Student: What is the target, and where does the antibody meet it?

Tutor: It is a Kazal-like domain-containing protein from Anas, a genus of ducks. The modelled site centres on a loop of basic and hydrophobic residues, together with a nearby helix.

Student: Here is the target sequence: EPDGAADQGTEANCGNYDLRKGCTKIFDPICGTDDVLYSNECLLCSQNLQRHTNVRIKYRGKCQNPSPRSNPAQN

And here is the starting antibody Fv: VH: QVQLVQSGAEVKKPGASVKVSCKVSGYTSDKYIRHWVRQAPGKGLEWMGGFIKYIGEIIYAQKFQGRVTMTEDTSTDTAYMELSSLRSEDTAVYYCATEDLGSSSESGFAPWGQGTLVTVSS VL: QSVVTQPPSVSAAPGQKVTISCSGSSSNIGIFFVSWYQQLPGTAPKLLIYDNDKRPSGIPDRFSGSKSGTSATLGITGLQTGDEADYYCGTYDMRNFTDVFGGGTKLTVL

How should I read the comparisons?

Tutor: Each mutant is compared with the working design, the best so far. Residues are numbered sequentially along each chain, without an antibody numbering scheme. All structures and binding effects are computed predictions that experiments would have to confirm.

Student: What happens with heavy-chain Y54L + light-chain F32L?

Tutor: The pair is predicted to diminish binding. Heavy-chain Tyr54, in CDR-H2, rests against target Ile26 and hydrogen-bonds to the backbone of target Phe27, whereas leucine only grazes Phe27. In CDR-L1, light-chain Leu32 keeps the phenylalanine's contacts with target Lys25 and Leu43 but loses Thr24. Its neighbours gain some contacts, apparently too little to compensate. Either substitution could be responsible, and neither is kept.

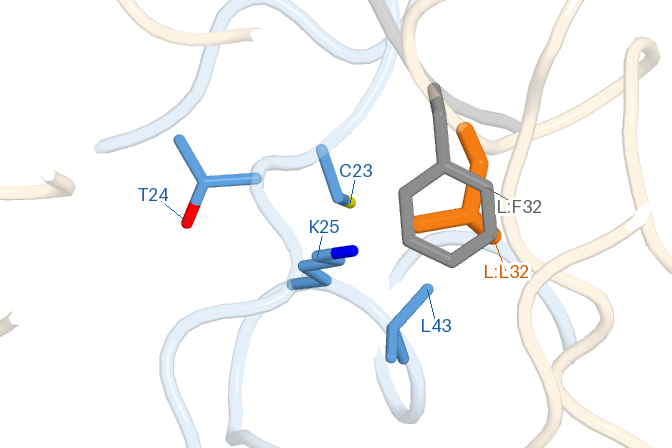
Light-chain F32L beside target Cys23, Thr24, Lys25 and Leu43, with the old side chain gray, the new one orange and target residues blue. Here and below, any dashes link polar atoms that lie close in one sampled model; the text follows the consensus of the predictions, so the two can differ.

Student: What about light-chain N52W?

Tutor: It is expected to hurt. Light-chain Asn52, in CDR-L2, hydrogen-bonds to the backbone of target Lys21. Tryptophan lies against that lysine without making the bond, which suggests that bulk is a poor substitute for a well-placed amide here.

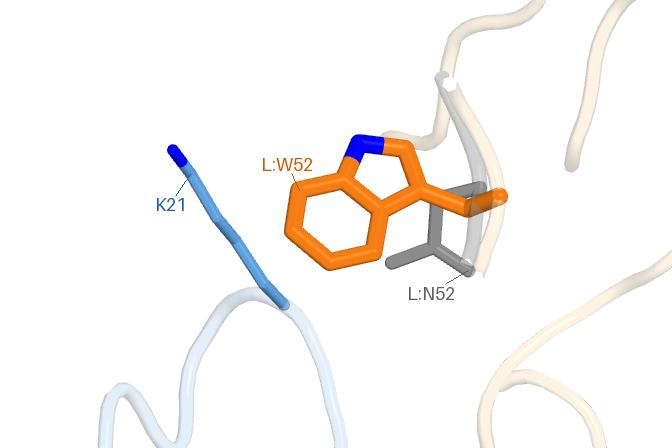
Light-chain N52W beside target Lys21.

Student: And heavy-chain I55V + light-chain Y92F?

Tutor: Computed binding hardly moves, so the working design stays. In CDR-H2, heavy-chain Val55 settles against target Phe27, which isoleucine only brushes. In CDR-L3, light-chain Phe92 lies against target Lys25 just as tyrosine does, so that contact seems not to need the hydroxyl.

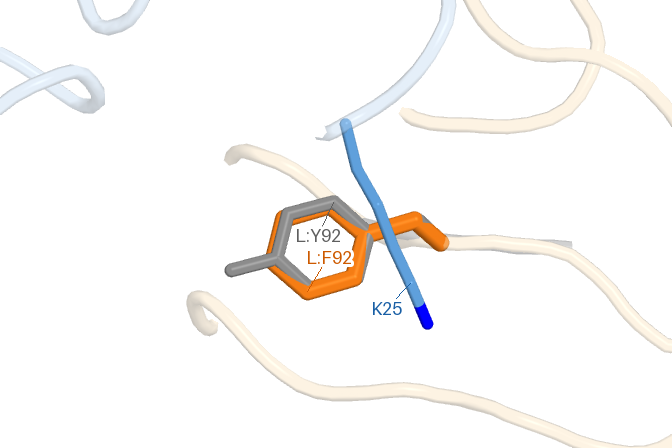
Light-chain Y92F beside target Lys25.

Student: What does light-chain Y92N do?

Tutor: It is predicted to be tolerated, with no gain to carry forward. Asparagine still meets target Lys25, and heavy-chain Glu99 now packs against that lysine too. The backbones of light-chain Phe33 and Met94 gain hydrogen bonds to target Cys23 and Asn71, respectively. These adjustments may offset the missing ring.

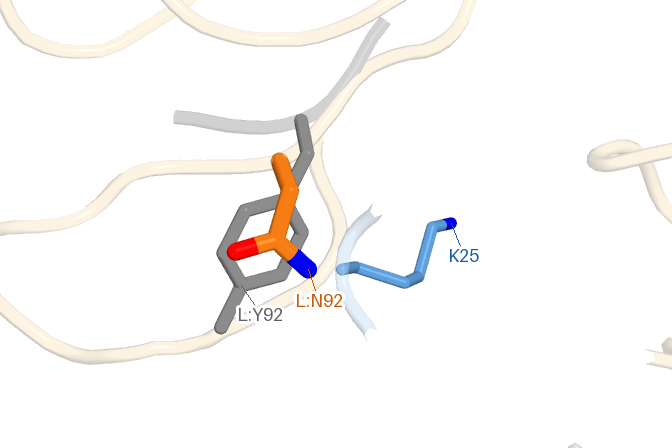
Light-chain Y92N beside target Lys25.

Student: How does light-chain N52D fare?

Tutor: Computed binding goes down sharply. The asparagine bonds to the backbone of target Lys21, but with aspartate the complex cannot be placed reliably, so there are no new contacts to read. One possibility is that the backbone needs a hydrogen-bond donor, which asparagine supplies and charged aspartate lacks.

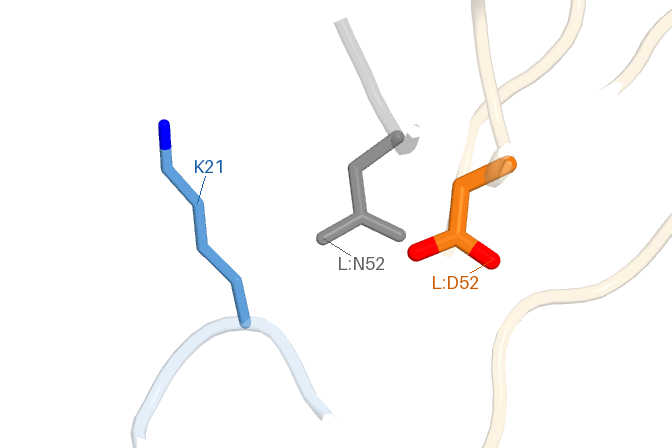
Light-chain N52D beside target Lys21.

Student: What about light-chain I31L + D53H?

Tutor: Together they are predicted to be damaging. Light-chain Leu31, in CDR-L1, preserves the isoleucine's backbone hydrogen bond with target Cys23. In CDR-L2, however, light-chain Asp53 forms a salt bridge with target Lys21, and the mostly neutral histidine scarcely reaches it. Losing that charge pair is a plausible cause, though the leucine may also contribute.

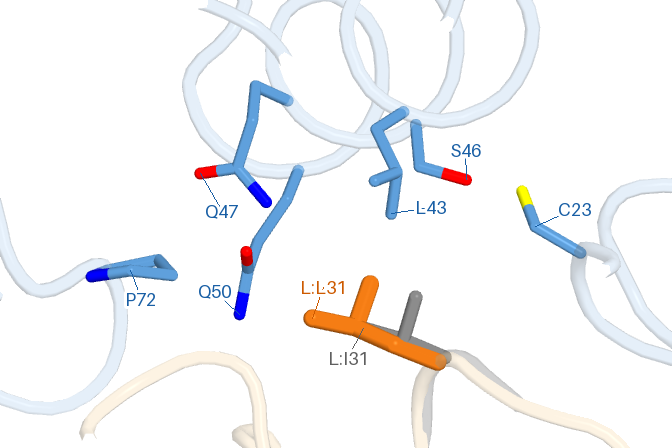
Light-chain I31L with target Cys23, Leu43, Ser46, Gln47, Gln50 and Pro72.

Student: And light-chain M94F?

Tutor: This is predicted to boost binding, and the mutant becomes the working design. Light-chain Met94, in CDR-L3, only skims target Gln47, while phenylalanine sits against both Leu43 and Gln47 on the helix. A broad, rigid ring probably covers this surface better than a flexible chain. Nearby, light-chain Ile31 gains contact with target Leu43 and Ser46, and light-chain Phe32 trades target Leu43 for Cys23.

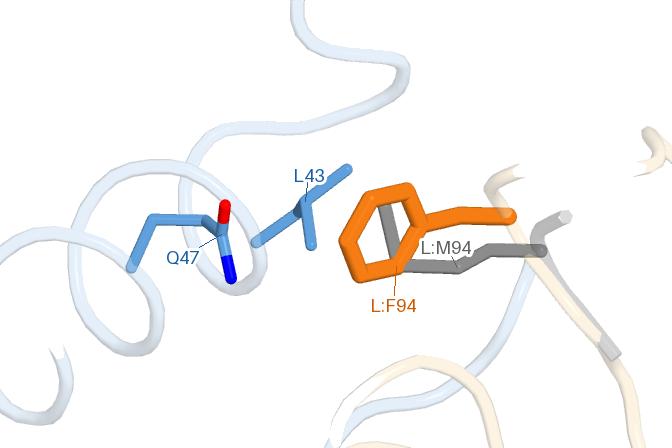
Light-chain M94F beside target Leu43 and Gln47.

Student: What comes of light-chain F94Y + D99I?

Tutor: The combination is expected to hurt badly. Light-chain Tyr94 stays against target Leu43 and exchanges packing on Gln47 for a hydrogen bond. Light-chain Asp99, also in CDR-L3, has a salt bridge with target Lys25 that isoleucine replaces with nonpolar contact. Depriving the lysine of a countercharge is probably costly, although the two substitutions cannot be separated here. Elsewhere, heavy-chain Ile52 gains target Phe27 and light-chain Phe32 loses target Thr24.

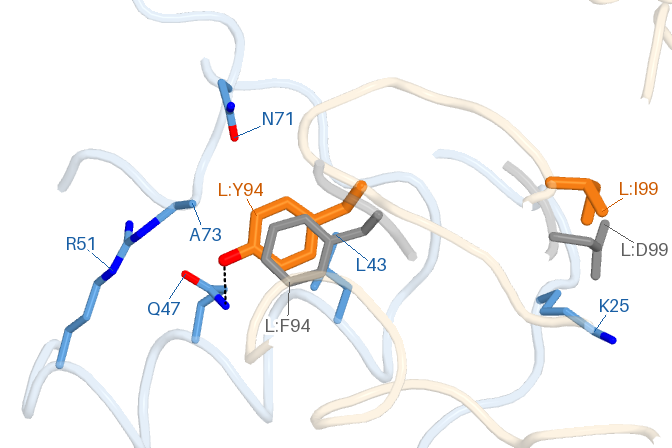
Light-chain F94Y + D99I with target residues including Lys25, Leu43 and Gln47.

Student: How about light-chain S26Y + G30L?

Tutor: Computed binding stays about level, and neither is kept. Both CDR-L1 positions start at the fringe of target Gln50. Light-chain Tyr26 remains there, while light-chain Leu30 makes fuller contact with the glutamine, to no evident benefit.

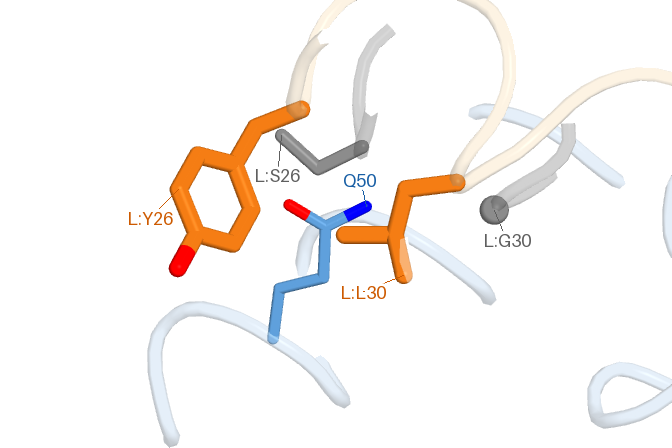
Light-chain S26Y + G30L beside target Gln50.

Student: And light-chain R95I?

Tutor: It is predicted to be tolerated but no better, leaving the working design unchanged. Light-chain Arg95, in CDR-L3, lies near the similarly charged target Arg51. Isoleucine removes that pairing and only brushes target Ala73. Perhaps water already screens the repulsion.

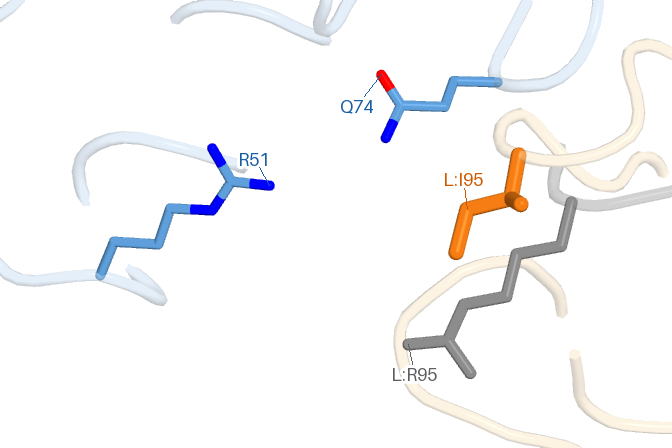
Light-chain R95I with target Arg51 and Gln74.

Student: What happens with heavy-chain H35W + Y54W?

Tutor: They are predicted to diminish binding greatly, and the contacts do not explain why. Heavy-chain position 35, in CDR-H1, has only glancing contact with target Lys25 either way. Heavy-chain Trp54 keeps the tyrosine's packing against target Ile26 and Phe27 and its bond to the Phe27 backbone. Two larger rings may be hard to accommodate, but that is conjecture.

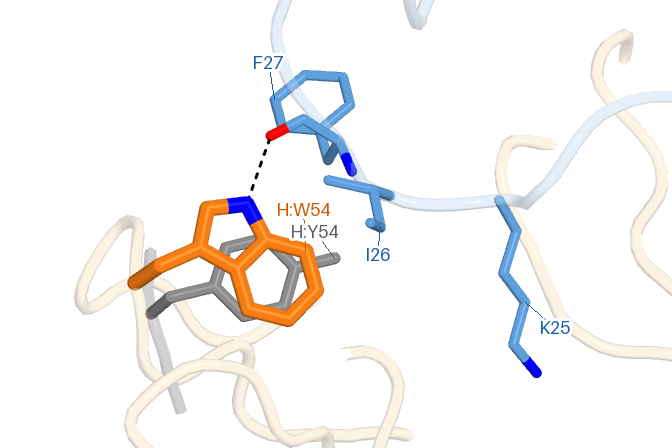
Heavy-chain Y54W beside target Lys25, Ile26 and Phe27.

Student: What does light-chain G30D do?

Tutor: It is expected neither to help nor to hurt, so glycine stays. Aspartate hydrogen-bonds to target Gln50, which glycine hardly reaches. The new bond may merely repay the cost of taking both polar groups away from water.

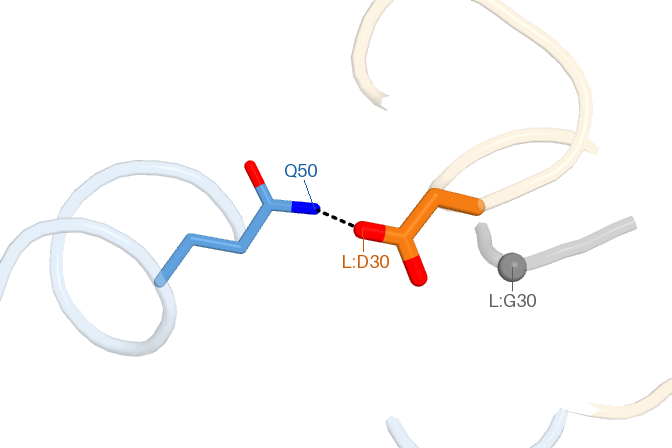
Light-chain G30D beside target Gln50.

Student: And light-chain F33L + Y92F?

Tutor: Computed binding goes up, and both enter the working design. Like the phenylalanine before it, light-chain Leu33 in CDR-L1 lies along target Lys21 through Thr24 and shares a backbone hydrogen bond with Cys23. Light-chain Phe92 keeps the contact with target Lys25. The new contact is elsewhere, between heavy-chain Glu106 and target Thr24. A subtly better fit is possible, but the contacts single out neither substitution.

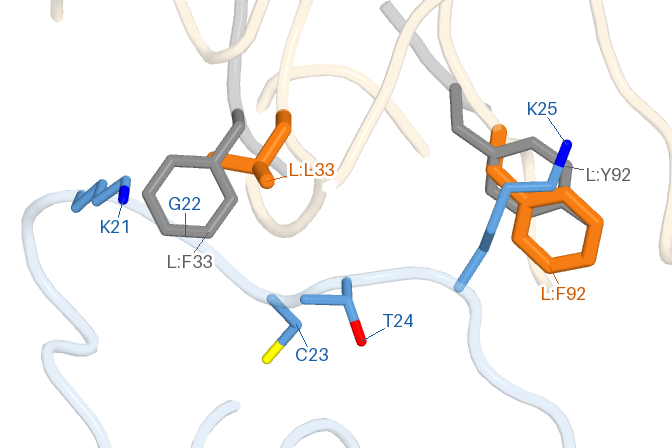
Light-chain F33L + Y92F with target Lys21 through Lys25.

Student: How does heavy-chain I55V + E106D compare?

Tutor: The pair is predicted to be tolerated, without a gain, and is not adopted. Heavy-chain Ile55 now rests on target Phe27, and valine retains little of that contact. In CDR-H3, heavy-chain Glu106 touches target Thr24 and forms a salt bridge with Lys21, while the shorter aspartate holds neither. These contacts seem to add little overall.

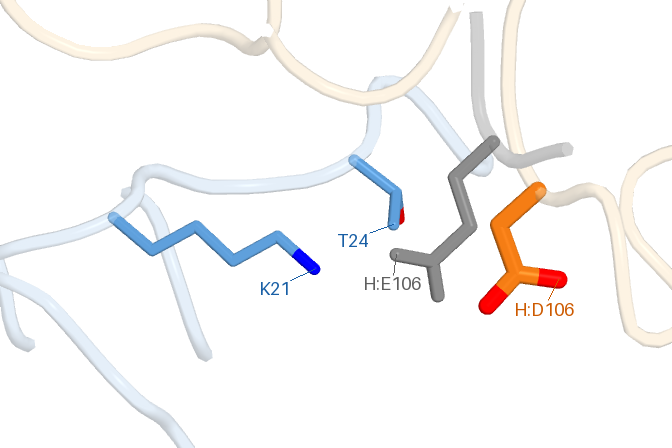
Heavy-chain E106D with target Lys21 and Thr24.

Student: What about heavy-chain Y54F?

Tutor: It is predicted to be severely damaging. Without the hydroxyl, the hydrogen bond to the backbone of target Phe27 disappears, and the ring only grazes Ile26 and Phe27. Light-chain Phe32 also loses target Lys25. The bond probably anchors the ring, consistent with the earlier leucine mutant, although the double tryptophan mutant suggests that keeping it is no guarantee.

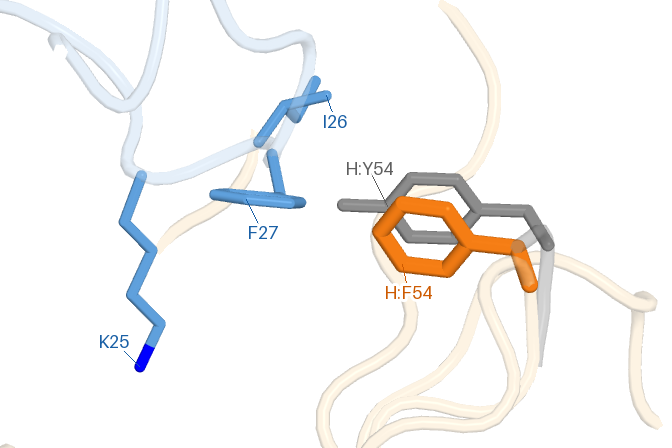
Heavy-chain Y54F beside target Lys25, Ile26 and Phe27.

Student: And light-chain G30R + I31A?

Tutor: This pair is expected to help, and both are carried forward. Light-chain Arg30 lies against target Gln50, which glycine scarcely meets. Light-chain Ala31 gives up the isoleucine's packing against target Cys23, Leu43 and Ser46 but keeps the backbone bond with Cys23. Meanwhile, heavy-chain Ile33 gains target Lys25, and light-chain Phe97 gains target Asn71. The smaller side chain may let the interface settle differently, but the benefit could come from either substitution or both.

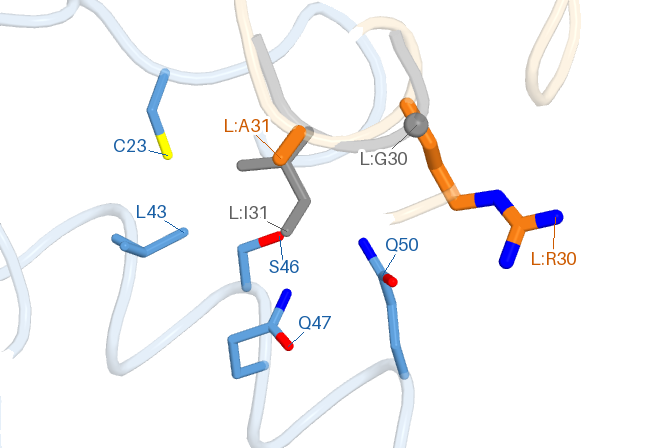
Light-chain G30R + I31A with target Cys23, Leu43, Ser46, Gln47 and Gln50.

Student: What does light-chain F94M do in this setting?

Tutor: Computed binding goes down, so phenylalanine stays. Methionine now reaches target Leu43 and Gln47 just as the ring does, but heavy-chain Ile33 loses target Lys25. Touching the same residues apparently does not mean fitting them equally well, and the swaps in both directions favor phenylalanine.

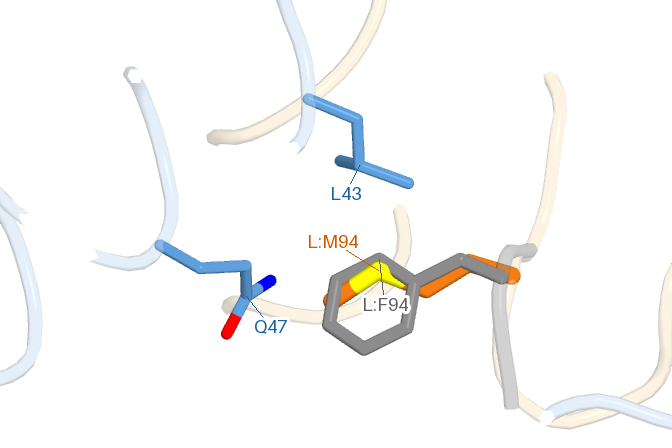
Light-chain F94M beside target Leu43 and Gln47.

Student: Which design comes out best overall?

Tutor: The one carrying light-chain G30R + I31A + F33L + Y92F + M94F, with the heavy chain unchanged. It is predicted to bind far better than the start, and its interface is modelled with confidence.

Its sequence is: VH: QVQLVQSGAEVKKPGASVKVSCKVSGYTSDKYIRHWVRQAPGKGLEWMGGFIKYIGEIIYAQKFQGRVTMTEDTSTDTAYMELSSLRSEDTAVYYCATEDLGSSSESGFAPWGQGTLVTVSS VL: QSVVTQPPSVSAAPGQKVTISCSGSSSNIRAFLVSWYQQLPGTAPKLLIYDNDKRPSGIPDRFSGSKSGTSATLGITGLQTGDEADYYCGTFDFRNFTDVFGGGTKLTVL

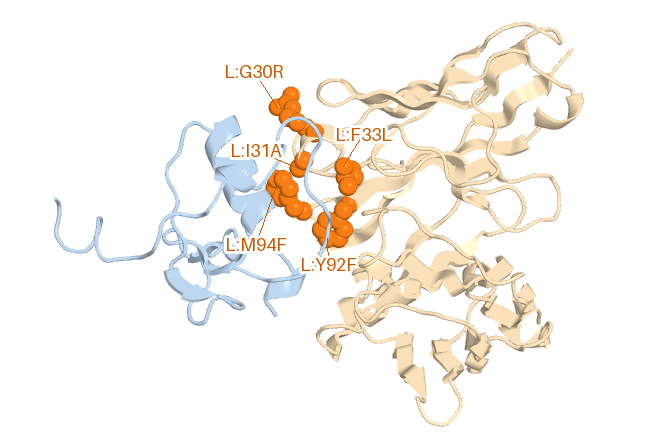
The whole final complex, with the target pale blue, the binder pale orange and side chains that differ from the start as orange spheres.

Student: So what does this target want from a binder?

Tutor: The predictions favor hydrogen bonds to the backbone of its loop. Heavy-chain Tyr54 reaches target Phe27, light-chain Asn52 and Lys67 reach target Lys21, and the backbones of light-chain Ala31 and Leu33 pair with target Cys23. They also favor acidic partners for target Lys25, supplied by heavy-chain Glu99 and light-chain Asp99, with light-chain Phe32 and Phe92 alongside, though a ring at light-chain position 92 appears optional.

Against the helix, the clearest predicted preference is light-chain Phe94 over target Leu43 and Gln47. Light-chain Arg30 with the small Ala31 is favored as a pair, as is light-chain Leu33 with Phe92. Extra contact with target Gln50 alone seems to offer little.

The predictions argue against removing the hydroxyl of heavy-chain Tyr54, replacing light-chain Asn52 with tryptophan or aspartate, or putting tryptophans at heavy-chain positions 35 and 54 together. Less certainly, since the evidence comes from paired substitutions, they favor keeping light-chain Asp53 and Asp99 acidic.